Scientist: The target is an ImuA family protein from Myxococcaceae, possibly just one domain of it: MRQLQAAPRRALSVLRTGVDAVDALLPQGGLPLGTSVELCGEAASGRTSLALRAVASAHRELRLCAWVDGPKELYPPAAAALGVDLERLLVVRPRAFAQRVWSTVQLARSGAFTAVVLDLTHGVGAPGRPERLALTEARKLVDAATRGGTLVLLLTSPEAPADGLARLRLEARGVQG

The starting design is a 77-residue minibinder: GFLFDSENDSPEMKKKKKIALEVIEKMLEDFLKSDDDDSEFEILITKGIDDIDDIKNYSTQELLELFKKLKAEKEKQ

A model of the two together, with the target as the first chain:
């Protein structure tokens, strides 16, 4: 039996979330590296916890991750409680929407990070205007992900989704009433 | 973490950490050129779970100086 033919089913190309029910829904048992994936859901839907658990999964492999936290919603002690190694997580908090996208592109294309989370929620604090990825921005993100071999993980809300611009979309359903 | 080498880091991980520092420095330089209200750009720097209370707000200029110092230290290794 040859070890090369028995290579994992693209395990080098996926990142497991560590949540069995979610990983079982994914075509290769994990989130594909080198592209973009959308985690869409309302606040308290579990979308952010799922992203944190995926980051923790990468950290158990001693890999680096980054989190572009424009809304300033990430709370580092809670991330650590979910298994995130804060010494392997870069958190950046650019305020302007364009700077959040630009930062994600730079981090993802570098090849230094296994996953880069881009929080597109609540970063649209401007009243009356949902901030959504433009097609050109989404293309830059996918190109950066491919170049770096990086998972770009987009956090969105149902009011401002990525409009099918990510390769995969997971929707978290947190019903509060 | 990505700021500090571990004795057990593979050559590949050391290279990735060096690349990470270079990207961060470039991003900080670019933010310093911006005239937008970017006072809320932050990078969280921790030395581990035990030091989480030492997370500090740094200005973009202070962060750039820190990262230049860390790069110089890594190049000595």
């Amino acid at each position: 039996m040859r070890q090369l033919q028995a290579a994992p089913r693209r395990a080098l190309s996926v990142l497991r979330t560590g949540v069995d029910a979610v990983d079982a829904l994914l075509p290769q048992g994990g989130l594909p590296l080198g592209t973009s994936v959308e985690l869409c859901g309302e606040a308290a839907s579990g979308r952010t916890s799922l992203a944190l658990r995926a980051v923790a999964s990468a950290h158990r492999e001693l890999r680096l991750c980054a989190w572009v936290d424009g809304p300033k919603e990430l709370y580092p002690p809670a991330a650590a409680a979910l298994g995130v190694d804060l010494e392997r997580l870069l958190v950046v908090r650019p305020r302007a929407f364009a700077q959040r996208v630009w930062s994600t592109v730079q981090l993802a294309r570098s090849g230094a990070f296994t996953a880069v989370v881009l929080d597109l929620t609540h970063g649209v604090g401007a009243p009356g205007r949902p901030e959504r990825l433009a097609l050109t921005e989404a293309r830059k993100l996918v190109d950066a992900a491919t170049r770096g071999g990086t998972l770009v993980l987009l956090l969105t809300s149902p009011e401002a989704p990525a409009d099918g611009l990510a390769r995969l979309r997971l929707e978290a359903r947190g019903v509060q009433g | 973490g990505f700021l500090f080498d571990s004795e057990n880091d593979s050559p590949e991980m050391k290279k990735k950490k060096k690349i990470a520092l270079e990207v961060i420095e470039k991003m900080l330089e670019d933010f310093l050129k911006s005239d937008d209200d970017d006072s809320e750009f932050e990078i969280l720097i921790t030395k581990g779970i035990d030091d989480i209370d030492d997370i500090k707000n740094y200005s973009t200029q202070e962060l750039l100086e820190l990262f230049k110092k860390l790069k110089a230290e890594k190049e000595k290794q």

Where do they meet?

Colleague: The binder's first helix lies across the target's Leu64, Leu90, Phe113 and the helix bearing Trp102. Its first strand pairs with the target's strand through backbone hydrogen bonds to Val91 and Arg93. These structures, like every verdict on whether binding rises, falls or holds, are computed rather than measured. I identify target residues as such; the others are the binder's.

Scientist: Each mutant is built on the best design so far, the incumbent. What about glutamine in place of Phe31 and arginine in place of Glu42?

Colleague: The modelled interface holds level, so the starting design stays. Phe31 rests against the target's Pro94, Gln99 and Trp102, whereas glutamine hydrogen-bonds to that Gln99. Arg42 loses the salt bridge to target Lys72 but keeps the backbone pairing, which suggests the bridge is dispensable.

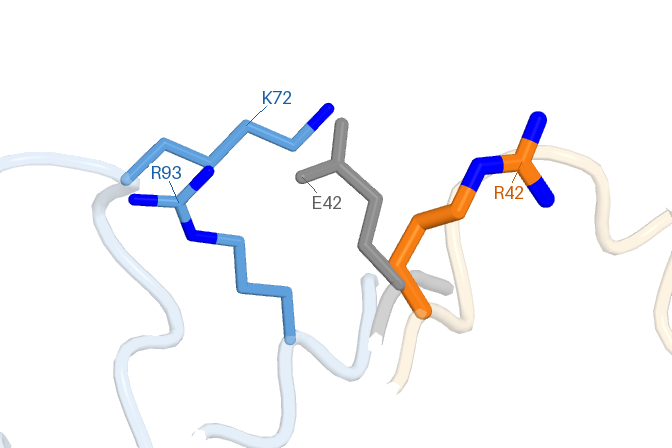
Arginine in place of Glu42 near target Lys72 and Arg93, with the old side chain gray, the new orange and target residues blue. Throughout, dashed lines are the polar contacts of just the one model drawn; the text follows the consensus of the predictions, so the two can differ.

Scientist: And methionine in place of Gly1, arginine in place of Asp30 and serine in place of Gly48?

Colleague: Again the modelled interface is essentially unchanged. Arg30 preserves the packing on target Trp102 and adds a hydrogen bond to target Gln99, while positions 1 and 48 hardly engage. Gains and losses nearby may cancel: Lys26 picks up target Trp102 as Phe31 lets go.

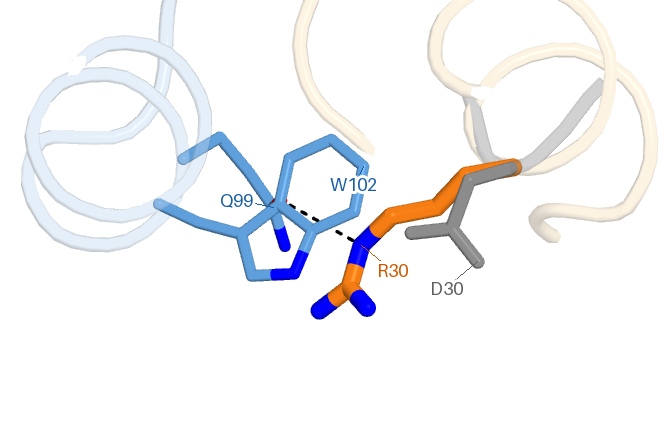
Arginine in place of Asp30, with target Gln99 and Trp102.

Scientist: Take aspartate in place of Glu40, proline in place of Thr46 and asparagine in place of Gly48.

Colleague: The modelled interface neither improves nor deteriorates. The shorter acid still forms a salt bridge with target Arg95. Proline trades threonine's hydrogen bond to the backbone of target Leu86 for packing against that residue, and Asn48 finds no lasting partner.

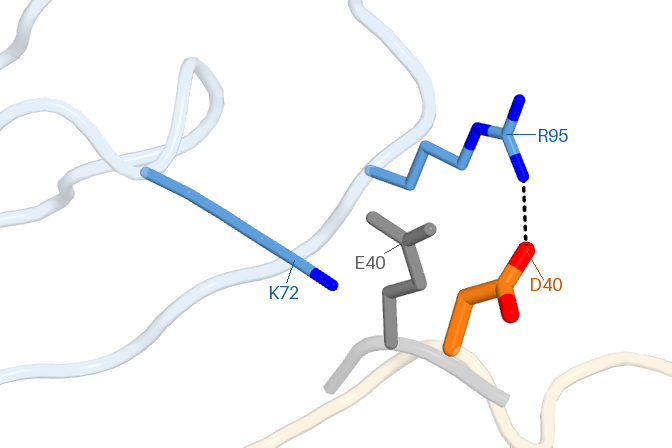
Aspartate in place of Glu40, with target Lys72 and Arg95.

Scientist: What comes of leucine in place of Met13 and aspartate in place of Leu63?

Colleague: The modelled interface improves, and this mutant becomes the incumbent. Leucine sits against target Leu64 as methionine does, and position 63, on the second helix, stays clear of the target. Met27 gains target Val92 and Phe41 gains target Trp102, though other contacts go, including Glu40's bridge to target Arg95. Better hydrophobic packing may be responsible, but neither replacement can be credited alone.

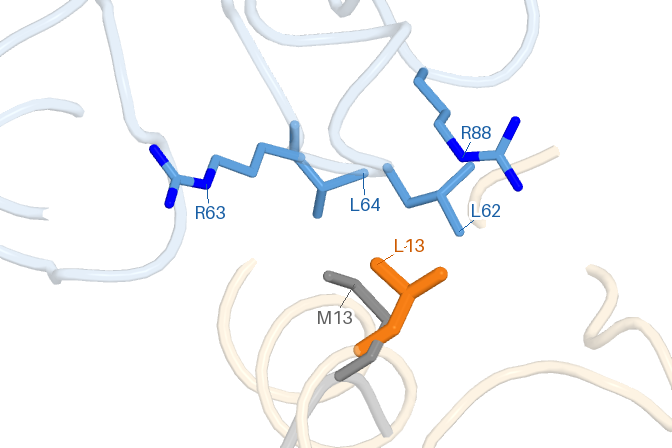
Leucine in place of Met13, with target Leu62, Arg63, Leu64 and Arg88.

Scientist: Suppose we put histidine in place of Gly48 and arginine in place of Ile52.

Colleague: That makes the modelled interface deteriorate. In the incumbent, Ile52 reaches from a loop to target Pro77; arginine only grazes that proline and the target's Tyr75, and histidine has no stable contact. The ring probably suits a nonpolar neighbor. The recent gains at Met27 and Phe41 also disappear.

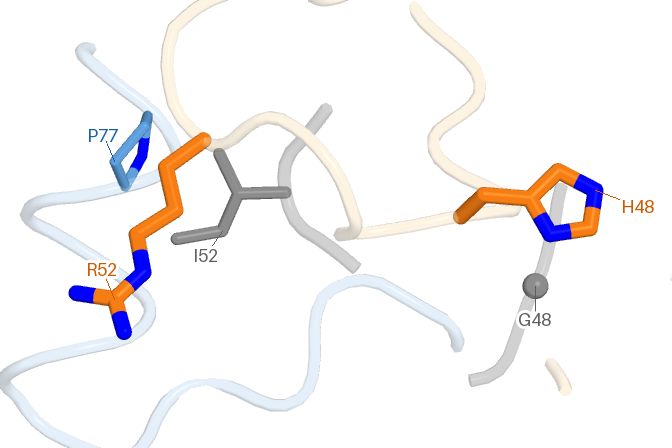
Arginine in place of Ile52 and histidine in place of Gly48, with target Pro77 and the old binder overlaid on the new pose.

Scientist: How about threonine in place of Ile24 and glutamate in place of Ile52?

Colleague: The modelled interface deteriorates sharply. Threonine, smaller and more polar, nearly loses the helix's contact with target Leu90. Glutamate merely brushes the target's Tyr75 and Pro77, so neither charge reproduces Ile52's packing. Weakening two hydrophobic contacts together plausibly explains the size of the drop.

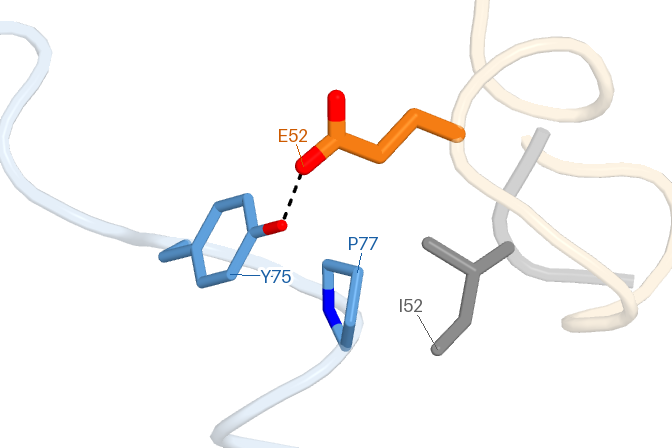
Glutamate in place of Ile52, with target Tyr75 and Pro77 and the old binder overlaid on the new pose.

Scientist: Consider glutamine in place of Met27, valine in place of Phe41 and arginine in place of Ile55.

Colleague: There is a large deterioration in the modelled interface. Met27 touches the target's Val92, Trp102, Ser103, Gln106 and Leu107. Glutamine hydrogen-bonds to that serine but abandons the three hydrophobic partners. Val41 retains target Pro94 while losing target Val92 and Trp102, and Arg55 leaves target Pro76. The new polar bonds apparently cannot repay so much lost packing.

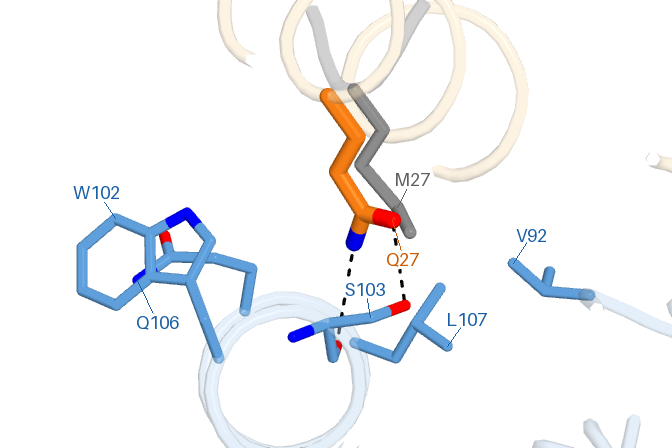
Glutamine in place of Met27, with target Val92, Trp102, Ser103, Gln106 and Leu107.

Scientist: What happens with glutamate in place of Leu44 and asparagine in place of Asp50?

Colleague: The modelled interface deteriorates badly. Glu44 keeps the strand pairing and adds a salt bridge to target Arg93, while Asn50 removes a like charge near the target's Asp85 and Glu87, so these contacts don't explain it. Perhaps a charge is costly to bury beside target Val91. Ile55 also loses target Pro76, and Met27 loses target Val92.

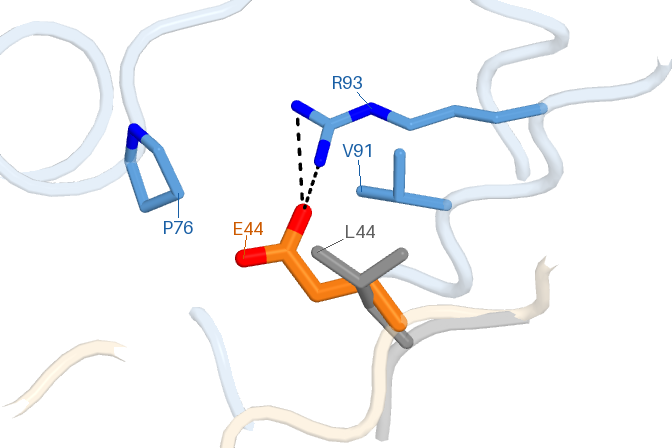
Glutamate in place of Leu44, with target Pro76, Val91 and Arg93.

Scientist: And threonine in place of Ile43 with glutamine in place of Ile45?

Colleague: Here the modelled interface deteriorates. Both lie on the pairing strand. Ile43 packs against target Val92, which threonine scarcely reaches, and glutamine gives up Ile45's faint contact with target Leu90. Ile24 and Met27 lose contacts with this same patch, suggesting that helix and strand form one hydrophobic surface.

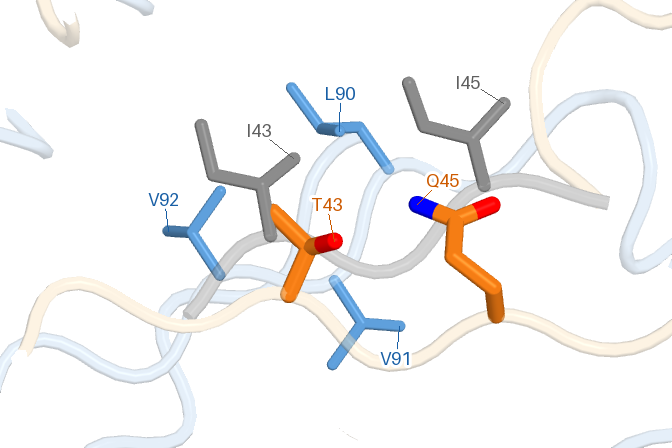
Threonine in place of Ile43 and glutamine in place of Ile45, with target Leu90, Val91 and Val92.

Scientist: Take tyrosine in place of Gly1, methionine in place of Lys16 and glutamine in place of Ile49.

Colleague: The modelled interface deteriorates steeply. Tyr1 loses glycine's backbone hydrogen bond to target Glu87. Methionine still touches target Ala112 but cannot make lysine's hydrogen bond to the backbone of target Gly111, and Ile19, Val23 and Met27 each shed a contact. Gln49, unlike isoleucine, hydrogen-bonds to the target's Val84 backbone and Asp85, seemingly too little to offset a loosened helix.

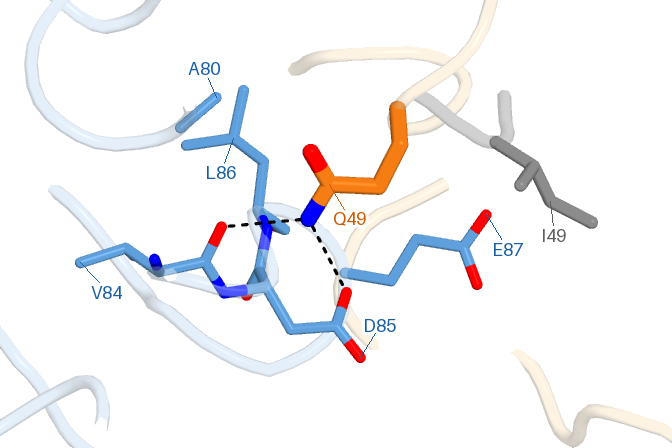
Glutamine in place of Ile49, with target Ala80, Val84, Asp85, Leu86 and Glu87 and the old binder overlaid on the new pose.

Scientist: What of threonine in place of Lys17, leucine in place of Ile43 and asparagine in place of Gly48?

Colleague: This mutant's modelled interface deteriorates. Threonine largely loses lysine's packing on target Leu64. Leu43 shifts from target Val92 to target Leu90, so shape may matter as well as hydrophobicity. Asn48 makes no lasting contact and appears in an earlier neutral mutant, making it the weaker suspect.

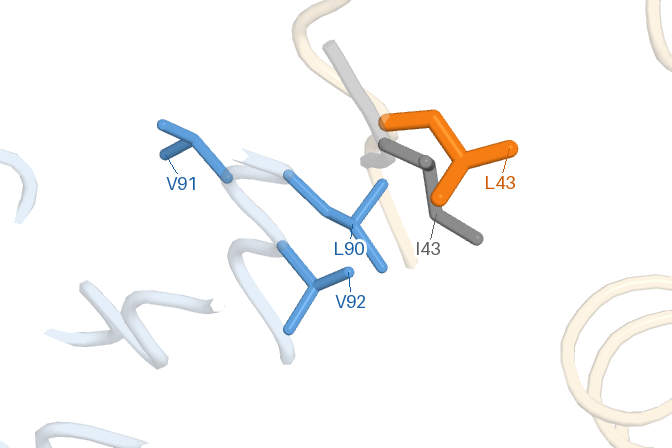
Leucine in place of Ile43, with target Leu90, Val91 and Val92.

Scientist: How does leucine in place of Phe2 fare alongside lysine in place of Met27?

Colleague: The modelled interface deteriorates severely, and the binder cannot be placed with confidence, so the new contacts are unknown. In the incumbent, Phe2 nestles among the target's Leu64, Arg88, Leu89, Leu90 and Phe113. Shrinking it while putting a charge into Met27's mostly nonpolar site could undo two anchors at once.

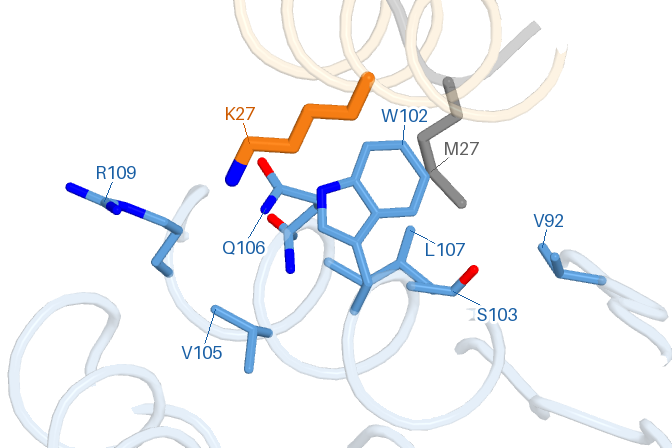
Lysine in place of Met27, overlaid on the earlier design's pose, with target residues including Val92, Trp102 and Leu107.

Scientist: And tryptophan in place of Ile24 with arginine in place of Thr46?

Colleague: A large deterioration of the modelled interface follows. Position 24 still meets target Leu90 and position 46 still meets target Leu86, so the direct contacts leave it unexplained. The added bulk may shift the fit, since Glu40 loses a backbone hydrogen bond to target Arg95 and Phe41 loses target Trp102.

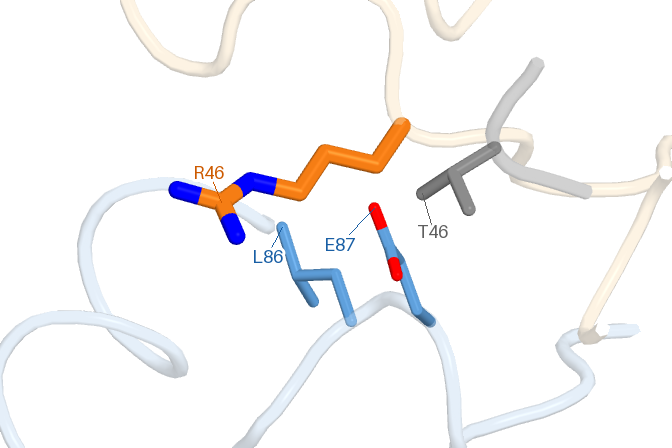
Arginine in place of Thr46, with target Leu86 and Glu87.

Scientist: Suppose it is methionine in place of Ile24, tyrosine in place of Ile43 and glutamine in place of Leu44.

Colleague: The modelled interface deteriorates greatly. Met24 and Tyr43 keep their respective partners, target Leu90 and Val92. Gln44 keeps the backbone pairing, its side chain moving from target Arg93 to target Val91. Such modest changes reveal no clear cause, though the original aliphatic shapes may fit more closely.

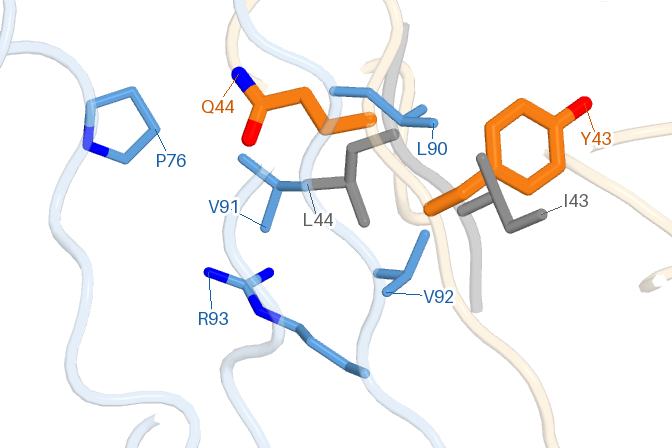
Glutamine in place of Leu44 and tyrosine in place of Ile43, with target Pro76 and Leu90 through Arg93.

Scientist: What about glutamate in place of Asp30, methionine in place of Phe41 and serine in place of Thr46?

Colleague: The modelled interface improves, giving a new incumbent. Glu30 stays on target Trp102, and Ser46 moves from target Leu86 to target Glu87. Methionine, unlike valine, retains both target Val92 and Pro94. It releases target Trp102, while Phe31 gains that tryptophan and the proline, and Val23 gains target Leu107. A long, flexible side chain may let the helix settle, but the three replacements share the credit.

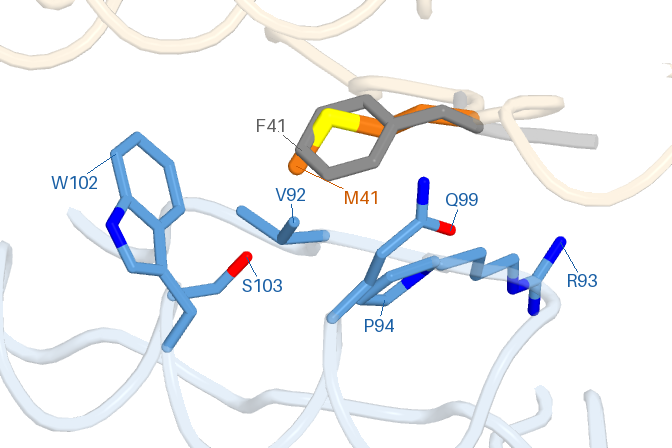
Methionine in place of Phe41, with target Val92, Arg93, Pro94, Gln99, Trp102 and Ser103.

Scientist: Consider lysine in place of Val23, glycine in place of Glu40 and valine in place of Leu44.

Colleague: The modelled interface deteriorates markedly. Lys23 hydrogen-bonds to target Gln106 but loses target Leu107, and Lys26 loses its bond to that glutamine. Glycine keeps the backbone bond to target Arg95 without the packing or salt bridge. Val44 retains leucine's partners. Lost packing seems likelier than the bridge alone, which an earlier improved mutant also lacks.

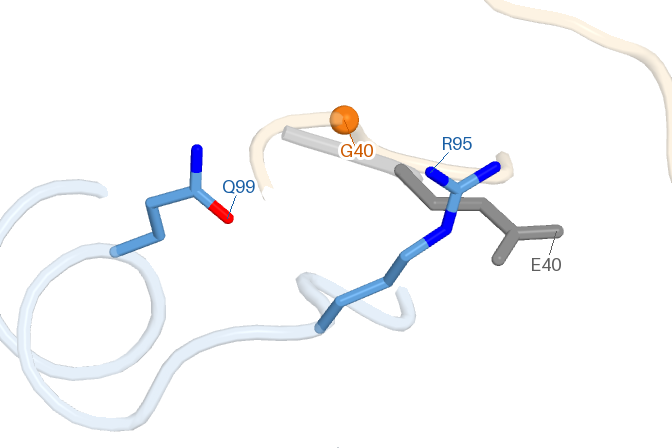
Glycine in place of Glu40, with target Arg95 and Gln99.

Scientist: And lysine in place of Ser39 with phenylalanine in place of Ile55?

Colleague: The modelled interface deteriorates, so the incumbent stands. Phenylalanine keeps target Pro76 and adds target Leu86 and Val91, but Lys39 loses serine's slight contact with target Gln99. Next door, Glu40 loses its backbone bond and packing with target Arg95, which may outweigh the ring's extra reach.

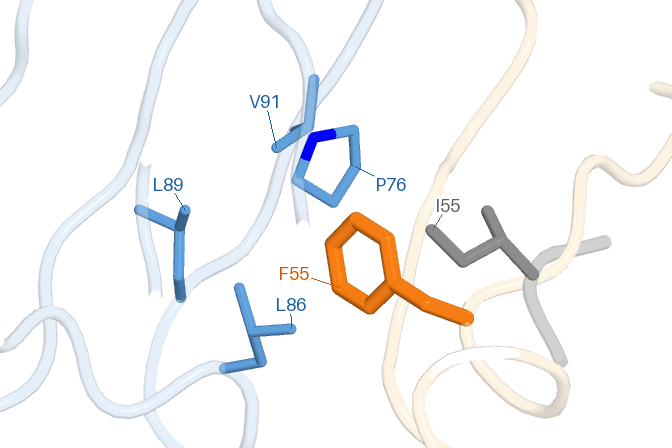
Phenylalanine in place of Ile55, with target Pro76, Leu86, Leu89 and Val91.

Scientist: Which design is best overall?

Colleague: The one carrying Leu13, Glu30, Met41, Ser46 and Asp63. Its modelled interface improves greatly on the start and is confidently predicted. Its sequence is: GFLFDSENDSPELKKKKKIALEVIEKMLEEFLKSDDDDSEMEILISKGIDDIDDIKNYSTQEDLELFKKLKAEKEKQ

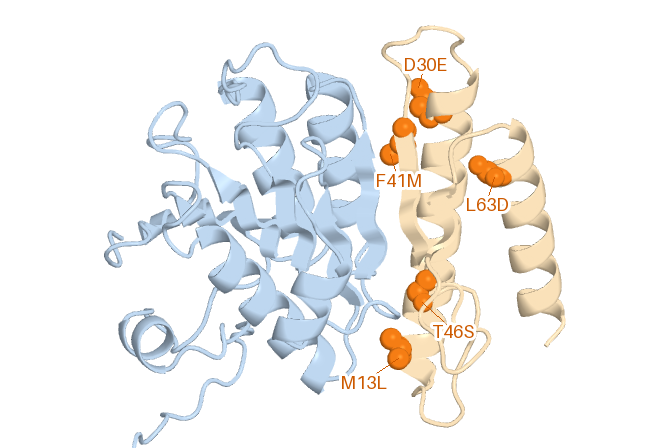
The final complex, with the target pale blue, the binder pale orange and side chains that differ from the start as orange spheres.

Scientist: So what does this target want from a binder?

Colleague: The predictions favor a continuous nonpolar surface beside a paired strand, although the combined replacements make each position's share an inference. They favor aromatic Phe2 and Leu13 by target Leu64, Val23 and Met27 against the target's helix, and isoleucines at 24 and 43 on target Leu90 and Val92. Position 41 suits a hydrophobic side chain long enough to span target Val92 and Pro94. Leu44 and nonpolar residues at 52 and 55 are worth keeping, as are Lys16's hydrogen bond and the backbone pairing from 40, 42 and 44. Positions 30, 31 and 42 look more tolerant, and 46 accepts small residues.

They disfavor polar or charged side chains at 23, 27, 44 and 52, extra bulk at 24 and 43, and giving up hydrophobic packing for a new hydrogen bond or salt bridge.